The starting design was a 121-residue nanobody (VHH) directed at a bacterial protein, putative redox-active disulfide protein 2. All structures and binding outcomes described here were computed, and none was measured.

Target sequence: MLFKKKARCNGASEQGESKIEEKGIYVLGSGCAKCNSLEENVKEALACLNIKEEVKHIRDFTLIAAMGVMTTPALVIDNKVVSYGKVLTTDECVQLIKNSRG

Starting nanobody: DVQLVESGGGLVQPGGSLRLSCAASGFTSSIRAWGWFRQAPGKEREFIGAIDAGEGGTYYEVSEKGRFTISRDNSKNTLYLQMNSLRPEDTAVYYCAAVAPLSDGILYMYWGQGTLVTVSS

Co-folded model of the target and the binder:
């Protein structure tokens, strides 16, 4: 059985969300030091841009697999993988957010 | 290092069924999730579904509702994709993929070379 992003009430863990389809800003990774550093830099970038938006850290291995990223940490903005395999600087995050939202 | 080899592709008539296999080798105990993608001619690679290697569940892309089932045989380090009620639009190269850490918790995605499935009258 397949379905997108809809959490079930209880019990059946054999269905999950499809790709990350809700618009937003997501950091993908296992929660390692590099993943946390990227998350902090993204938060700083949002502050610089006066954007009040939550950064969601995705650690679910099946969701990470679903995005098809080559390596972590990865940054997803509005359904698109914009970076993987590196810890972006705050300035790089600012540019990527502007490019995706402007 | 993880190596993945898909097999079981071929020509099948519309409405038919096919079971794909993905044999994993190398550091297979490090796999955290593994699953299936496909890529039809001229289209972007599409996620089908994945299984958490531990006690988590199976996760499917909604558009494949009910026709595809992912299972595994841990004794053989093999992942399966059962495809039923096949349609010409299911024609694609099917890829097995696995997520596993390299170092310091950094996750890397390993891919097989793919197996071609052709659904045609």
């Amino acid at each position: 059985m397949l379905f997108k992003k809809k959490a079930r009430c209880n019990g059946a863990s054999e269905q999950g969300e499809s790709k990350i389809e809700e618009k937003g800003i997501y950091v993908l990774g296992s929660g390692c030091a590099k993943c946390n550093s990227l998350e902090e830099n993204v938060k700083e970038a949002l502050a610089c841009l006066n954007i009040k938006e939550e950064v969601k850290h995705i650690r679910d291995f099946t969701l990470i697999a679903a995005m098809g990223v080559m390596t972590t940490p990865a940054l997803v903005i509005d359904n698109k993988v914009v970076s993987y395999g590196k810890v972006l600087t705050t300035d790089e995050c600012v540019q990527l957010i502007k490019n995706s939202r402007g | 290092d993880v190596q993945l080899v898909e097999s079981g592709g071929g020509l099948v008539q519309p409405g038919g069924s096919l079971r794909l296999s993905c044999a994993a080798s190398g550091f297979t105990s490090s796999i955290r999730a593994w699953g299936w993608f496909r890529q039809a001619p001229g289209k972007e690679r599409e996620f089908i579904g994945a299984i958490d290697a531990g006690e988590g569940g199976t996760y499917y892309e909604v558009s494949e509702k009910g026709r595809f089932t992912i299972s595994r045989d841990n004794s053989k380090n093999t992942l399966y994709l059962q495809m039923n009620s096949l349609r010409p639009e299911d024609t694609a190269v099917y890829y097995c993929a696995a997520v596993a850490p390299l170092s310091d918790g950094i996750l890397y995605m390993y891919w097989g070379q793919g197996t071609l499935v052709t659904v045609s009258s």

Residues are numbered sequentially along each chain, without an antibody numbering scheme, and belong to the nanobody unless assigned to the target.

In the starting model, CDR3 was joined to a target loop by backbone hydrogen bonds, from Leu107 to target Thr72 and from Met109 to target Met70. Val99 rested on target Ala65, and Ile106 on target Lys34. Arg32 and Ala33 of CDR1 met target Phe61, while Ala50 and Tyr59 of CDR2 met target Thr62. Framework residues Phe37 and Phe47 covered target Gly68 and Ala66, respectively. Each candidate was compared with the parent sequence, meaning the best design up to that point.

The first candidate combined Ala33Ser in CDR1 with Gly105Asn and Tyr108Trp in CDR3, and ranked far lower. In the parent, Ala33 lay against target Phe61 and Thr62, the Gly105 backbone hydrogen-bonded to target Ser30, and Tyr108 grazed target Met70 and Thr71. Each replacement added bulk, so crowding was plausible, but the candidate had no reliable pose in which to check this.

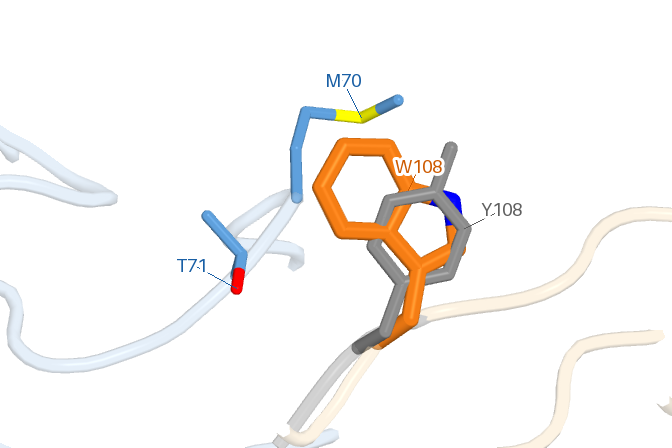
Tyr108Trp on the parent's pose near target Met70 and Thr71, with the old side chain gray, the new one orange and target residues blue. Throughout, dashed lines are the polar contacts of just the one model drawn; some don't hold up in repeat predictions, and the text doesn't count them.

With Val99Met and Met109Asn in CDR3, predicted affinity fell. Both original residues had touched target Ala65, and Met109 had also reached target Gly68 and Met70. A short, polar asparagine may have suited this largely nonpolar patch poorly, although the complex was uncertain and the two effects could not be separated.

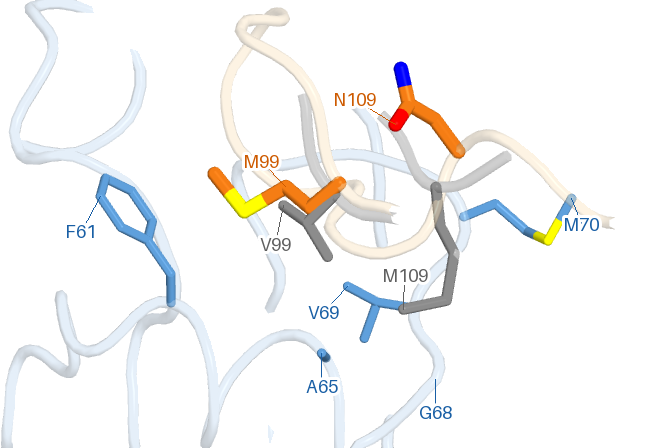
Met109Asn and Val99Met on the parent's pose, with target Phe61, Ala65, Gly68, Val69 and Met70.

Pairing Gly57Thr in CDR2 with Tyr108Glu in CDR3 gave a much lower rank. Gly57 had only brushed target Thr62, and Tyr108 had been similarly loose against target Met70 and Thr71. No dependable pose emerged, leaving either the branched threonine or the new negative charge as a possible cause.

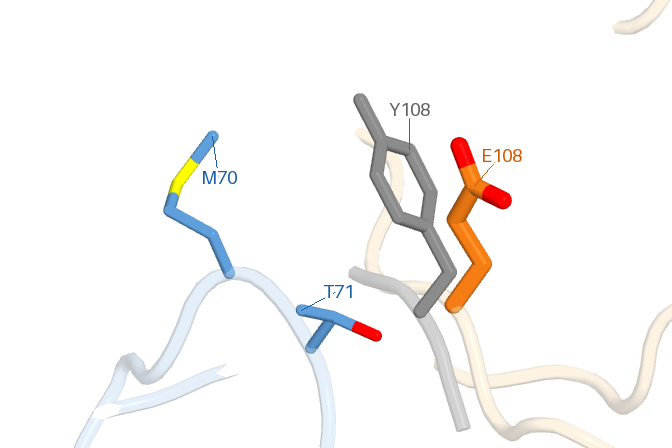
Tyr108Glu on the parent's pose, beside target Met70 and Thr71.

Val99Leu alone ranked higher and was carried forward. Valine at this CDR3 position had reached only target Ala65, whereas leucine also met Phe61 and Ile64 of the same target helix. The longer aliphatic side chain probably filled this hydrophobic patch better. The nanobody also shifted, bringing Tyr59 onto target Phe3 while drawing Ala50 off target Thr62 and Met109 off target Gly68.

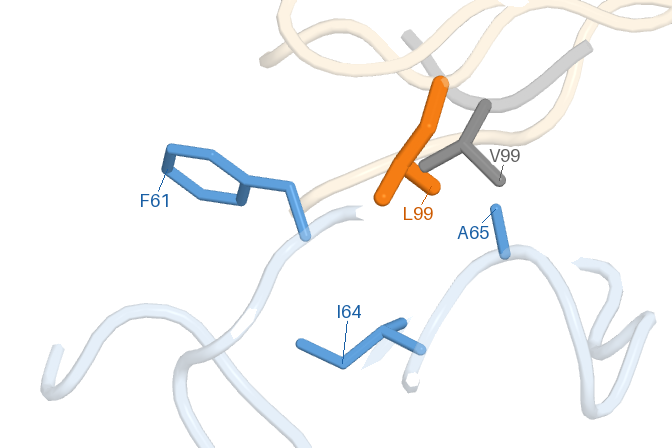
Val99Leu with target Phe61, Ile64 and Ala65.

After Gly57Ser in CDR2 and Tyr108Lys in CDR3, predicted affinity rose, and both joined the parent sequence. Ser57 made marginal contact with target Thr62, and Lys108 settled against target Thr71, which tyrosine had only skimmed. Phe37 gained target Ala66 and Ala50 regained target Thr62, while Tyr59 left target Phe3 and Leu107 lost its contact with target Ser30 and its backbone hydrogen bond to target Thr71. The flexible lysine may have fitted better than a rigid ring, but its contribution was not isolated.

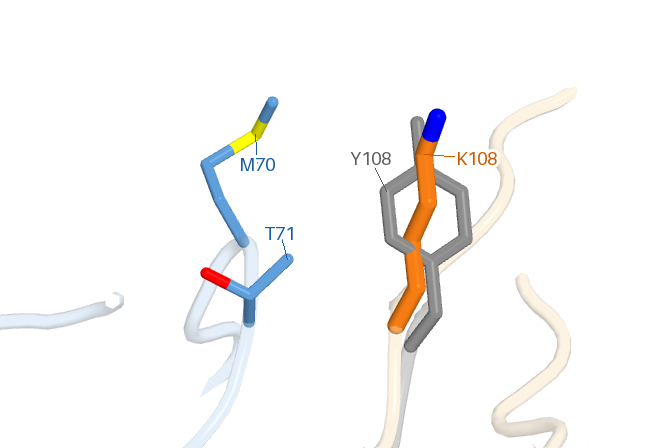
Tyr108Lys beside target Met70 and Thr71.

Ile106Thr in CDR3 left the ranking essentially unchanged, so the parent stood. Threonine, branched like isoleucine, kept the contacts with target Lys34 and Thr72. Asp104 formed a salt bridge with target Lys34 and Leu107 returned to target Ser30, without a net predicted benefit.

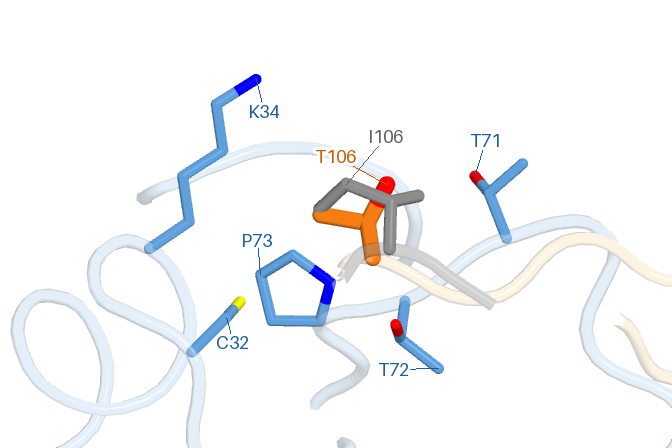
Ile106Thr among target Cys32, Lys34, Thr71, Thr72 and Pro73.

A candidate carrying Ala50Tyr and Tyr59Asp in CDR2 and Leu99Phe in CDR3 ranked far below the parent. Ala50 had sat against target Thr62, Tyr59 across target Lys19, Thr62, Leu63 and Ala66, and Leu99 against target Phe61 and Ile64. The candidate could not be placed with confidence. The new rings may have crowded the target helix, and aspartate offered little to replace the broad surface of tyrosine.

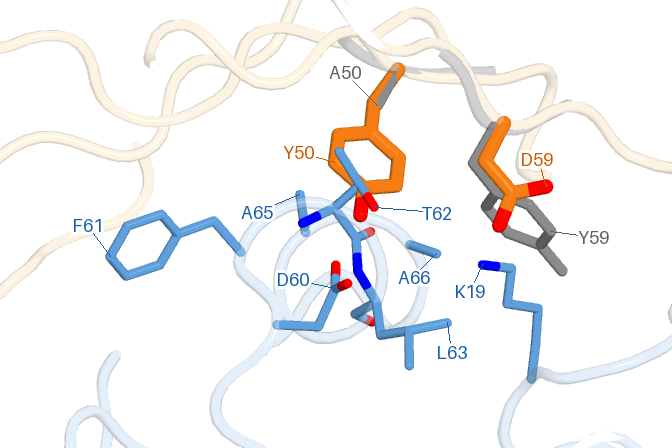
Tyr59Asp and Ala50Tyr on the parent's pose, with target residues including Lys19, Thr62, Leu63 and Ala66.

Lys108Asp, a charge reversal in CDR3, made predicted affinity fall sharply. Aspartate hydrogen-bonded to target Thr71 where lysine had lain against it. The Leu107 backbone also bonded to that threonine, but Ile106 lost target Thr72. The added hydrogen bonds apparently did not offset the lost packing or the negative charge, and the earlier Glu108 candidate was consistent with an acid being unfavorable here.

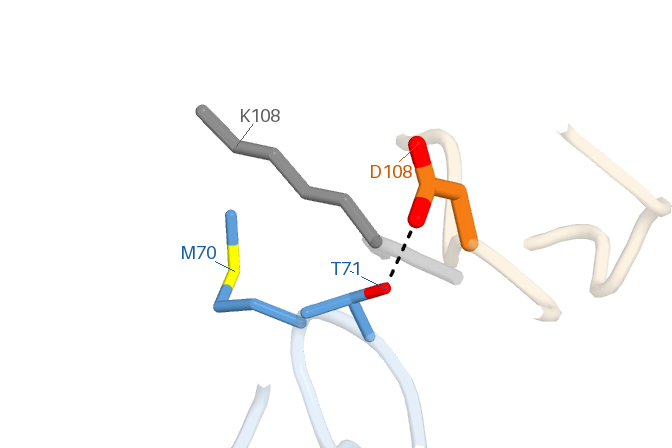
Lys108Asp beside target Met70 and Thr71.

Together, Glu55Ser in CDR2 and Pro101Ala and Ile106Thr in CDR3 ranked higher, and all three were kept. Positions 55 and 101 had no stable target contact before or after, and Thr106 preserved those with target Lys34 and Thr72. In a shifted pose, framework Val62 reached target Lys5, Asp104 formed a salt bridge with target Lys34, and Leu107 met target Ser30. Because Ile106Thr alone had been neutral, the gain probably required at least one of the other mutations, perhaps through altered charge or loop flexibility.

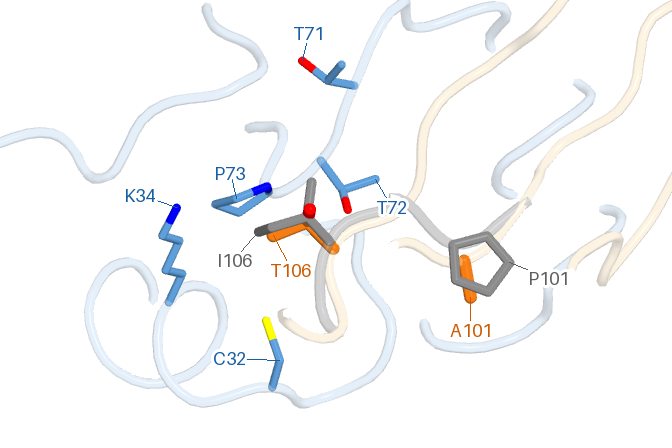
Ile106Thr and Pro101Ala, with target Cys32, Lys34, Thr71, Thr72 and Pro73.

When Ile51Val in CDR2 was combined with Leu99Thr and Asp104Ser in CDR3, predicted affinity fell steeply. Ile51 had scarcely reached target Thr62, but Leu99 had covered target Phe61, Ile64 and Ala65, and Asp104 had paired with target Lys34. Losing hydrophobic bulk or the salt bridge could have mattered, though no trustworthy pose was available to show it.

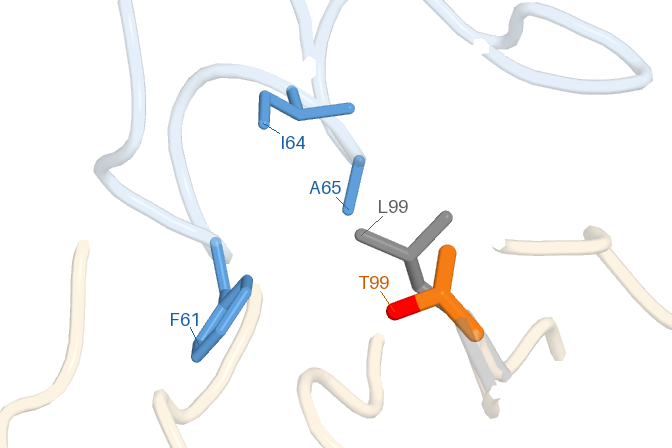
Leu99Thr on the parent's pose, with target Phe61, Ile64 and Ala65.

Met109Leu in CDR3 ranked about level with the parent and was not adopted. Leucine gave up target Ala65 for target Gly68 and Val69, while keeping both the packing and the backbone hydrogen bond with target Met70. The position seemed to accept another nonpolar side chain of similar size.

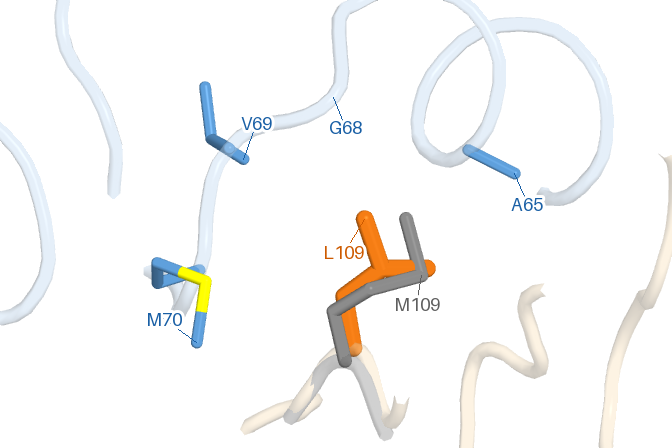
Met109Leu with target Ala65, Gly68, Val69 and Met70.

The CDR3 mutation Leu107Glu ranked lower. Leucine had nestled among target Gly29, Ser30, Phe61, Ile64 and Thr72. Glutamate retained the backbone bonds and added hydrogen bonds to target Ser30 and Thr72, but lost target Gly29 and Ile64, and Leu99 parted from target Ala65. The polar contacts probably repaid only part of the cost of placing a charge in a partly hydrophobic pocket.

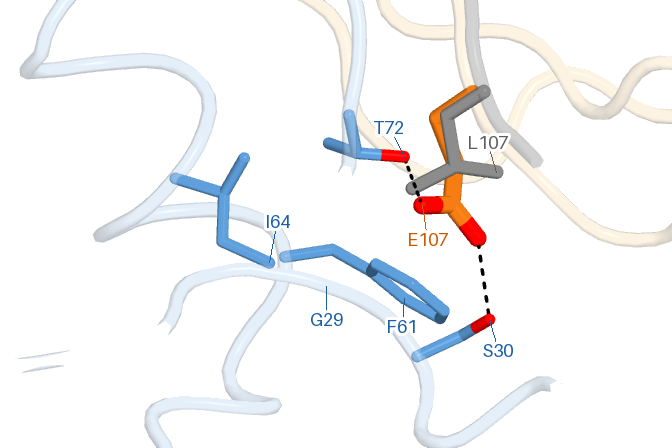
Leu107Glu among target Gly29, Ser30, Phe61, Ile64 and Thr72.

Ala50Asn in CDR2 with Leu107Asn in CDR3 produced a large fall in predicted affinity. Asn50 stayed on target Thr62 and hydrogen-bonded to its backbone. Asn107 kept the backbone bonds to target Thr72 but none of leucine's packing. The nanobody moved, separating Tyr59 from target Thr62 and Ala66, and Val62 from target Lys5. The vacated pocket was a likely contributor, although Asn50 may also have displaced the binder.

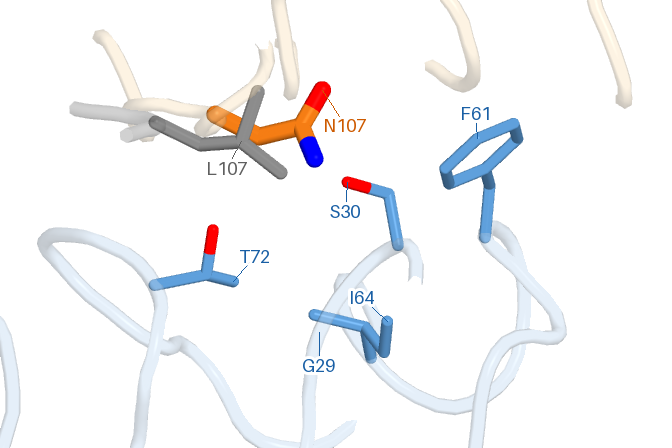
Leu107Asn among target Gly29, Ser30, Phe61, Ile64 and Thr72.

On its own, Leu107Lys ranked far lower, and no convincing complex was obtained. Lysine would have brought a positive charge into the space leucine occupied beside target Phe61 and Ile64. Taken with the glutamate and asparagine candidates, this suggested a need for a hydrophobic side chain at this CDR3 position.

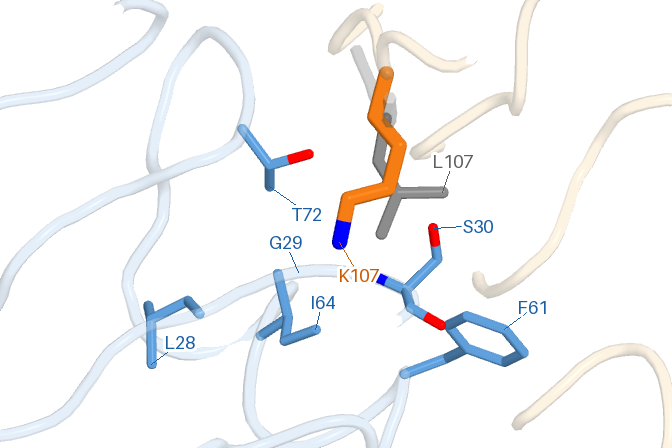
Leu107Lys on the parent's pose, with target Leu28, Gly29, Ser30, Phe61, Ile64 and Thr72.

Thr106Val in CDR3 had little effect on predicted affinity, and threonine was retained. Valine, similar in shape but with a methyl in place of the hydroxyl, touched target Lys34 and Thr72 more lightly and grazed target Thr71. Neither the hydroxyl nor close packing appeared essential.

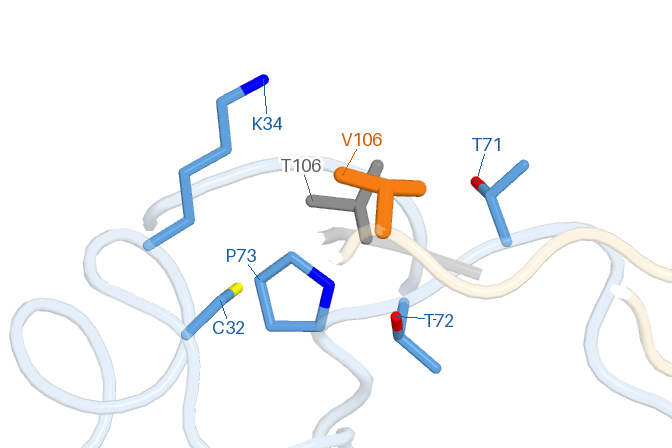
Thr106Val with target Cys32, Lys34, Thr71, Thr72 and Pro73.

At the same position, Thr106Phe ranked much lower. The ring kept target Lys34 and Thr72 and extended to target Cys32 and Pro73. However, the Asp104 salt bridge broke, Leu107 lost target Ile64, and Val62 lost target Lys5. The bulky side chain seemed to gain its contacts at the expense of the wider interface.

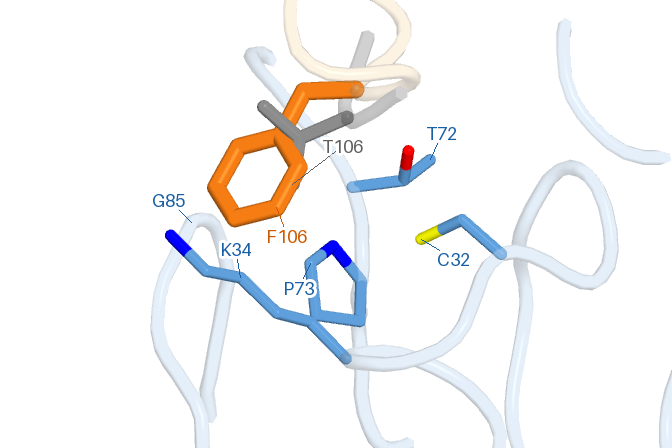
Thr106Phe with target Cys32, Lys34, Thr72, Pro73 and Gly85.

With Thr106Gly, predicted affinity fell. Glycine no longer reached target Lys34 and only just met target Thr72. Since valine had been tolerated with light contacts, the penalty may have come partly from greater CDR3 flexibility once the branched side chain was gone.

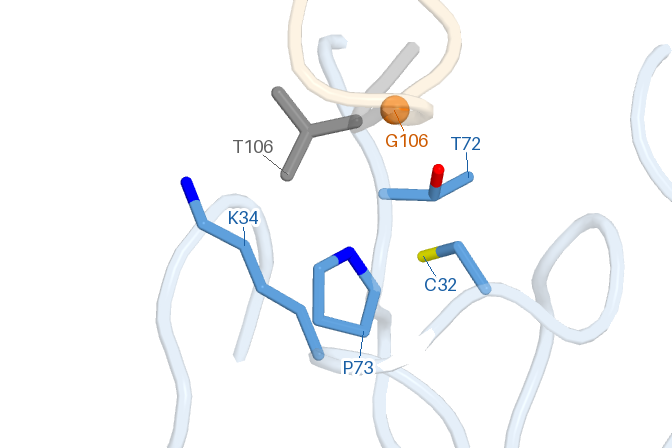
Thr106Gly with target Cys32, Lys34, Thr72 and Pro73.

The CDR3 combination of Ala101Glu, Thr106Ala and Met109Glu ranked far lower. Glu101 came to the edge of target Ser30, and Ala106 lost target Lys34 while only brushing target Cys32 and Thr72. Glu109 kept methionine's contacts with target Ala65 and Met70, including the backbone bond. These modest changes did not explain so large a fall, though a carboxylate against nonpolar residues may have been costly.

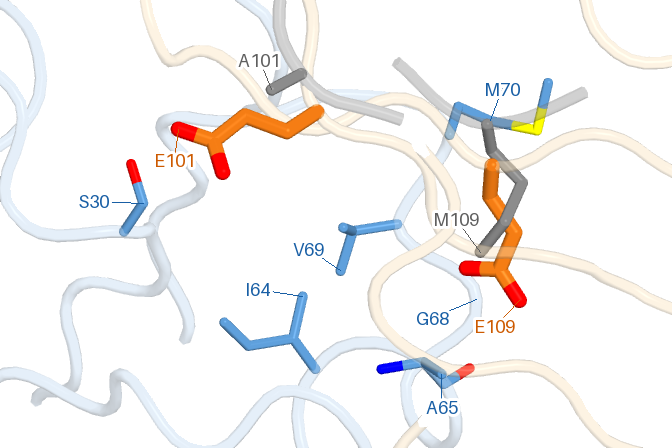
Met109Glu and Ala101Glu, with target Ser30, Ile64, Ala65, Gly68, Val69 and Met70.

In CDR2, Asp52Gln with Ser57Phe brought a steep fall in predicted affinity. Asp52 had lain at the fringe of target Phe61 and Thr62, whereas Gln52 pressed against that threonine and hydrogen-bonded to target Asp60. Phe57, like serine, hardly touched target Thr62. The pose changed and Val62 left target Lys5, but the local contacts gave no clear reason for the result.

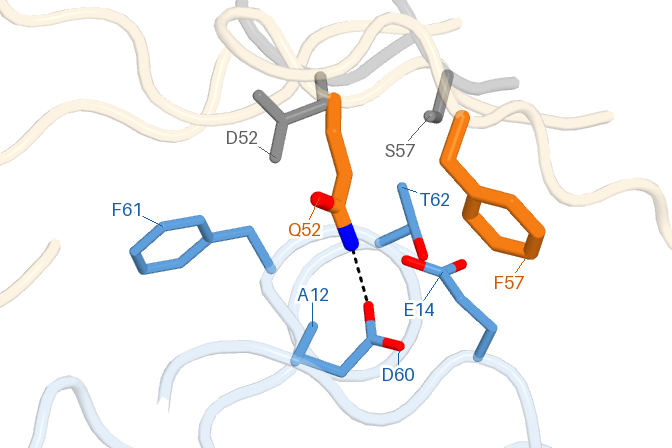
Ser57Phe and Asp52Gln, with target Ala12, Glu14, Asp60, Phe61 and Thr62.

The best design overall carried Glu55Ser, Gly57Ser, Val99Leu, Pro101Ala, Ile106Thr and Tyr108Lys. It ranked far higher than the starting design, and its interface was predicted with confidence.

Final nanobody: DVQLVESGGGLVQPGGSLRLSCAASGFTSSIRAWGWFRQAPGKEREFIGAIDAGSGSTYYEVSEKGRFTISRDNSKNTLYLQMNSLRPEDTAVYYCAALAALSDGTLKMYWGQGTLVTVSS

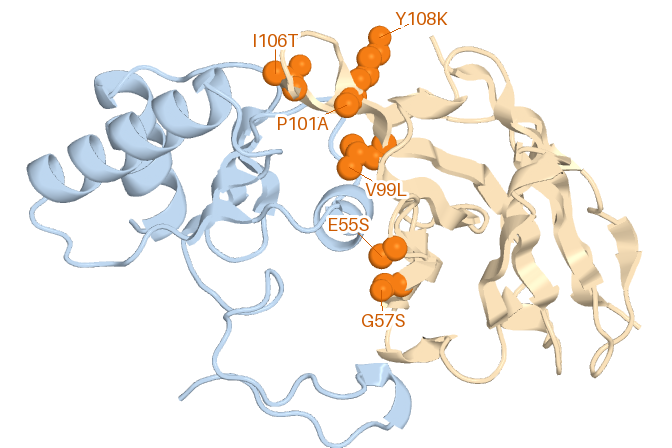
The whole final complex, with the target pale blue, the nanobody pale orange and side chains that differ from the start as orange spheres.

Overall, the predictions favored a binder that covered the target helix from Phe61 to Ala66 and paired its CDR3 backbone with target Met70 and Thr72. Leucines at 99 and 107, both against target Phe61 and Ile64, had the clearest support. Methionine or leucine suited position 109, and a modest, beta-branched residue such as threonine, valine or isoleucine suited 106. At 108, lysine was strongly preferred to aspartate. Arg32, Ala33, Phe37, Phe47, Ala50 and Tyr59 completed the cover of the helix, although none was varied alone.

The predictions disfavored charged or polar residues at 107, an acid at 108, and phenylalanine or glycine at 106. Larger residues at 33, 50 and 52 and polar ones at 99 and 109 also ranked lower, but only in combinations, making those cautions less certain. Where a new hydrogen bond came at the price of side-chain packing, the predictions favored keeping the packing.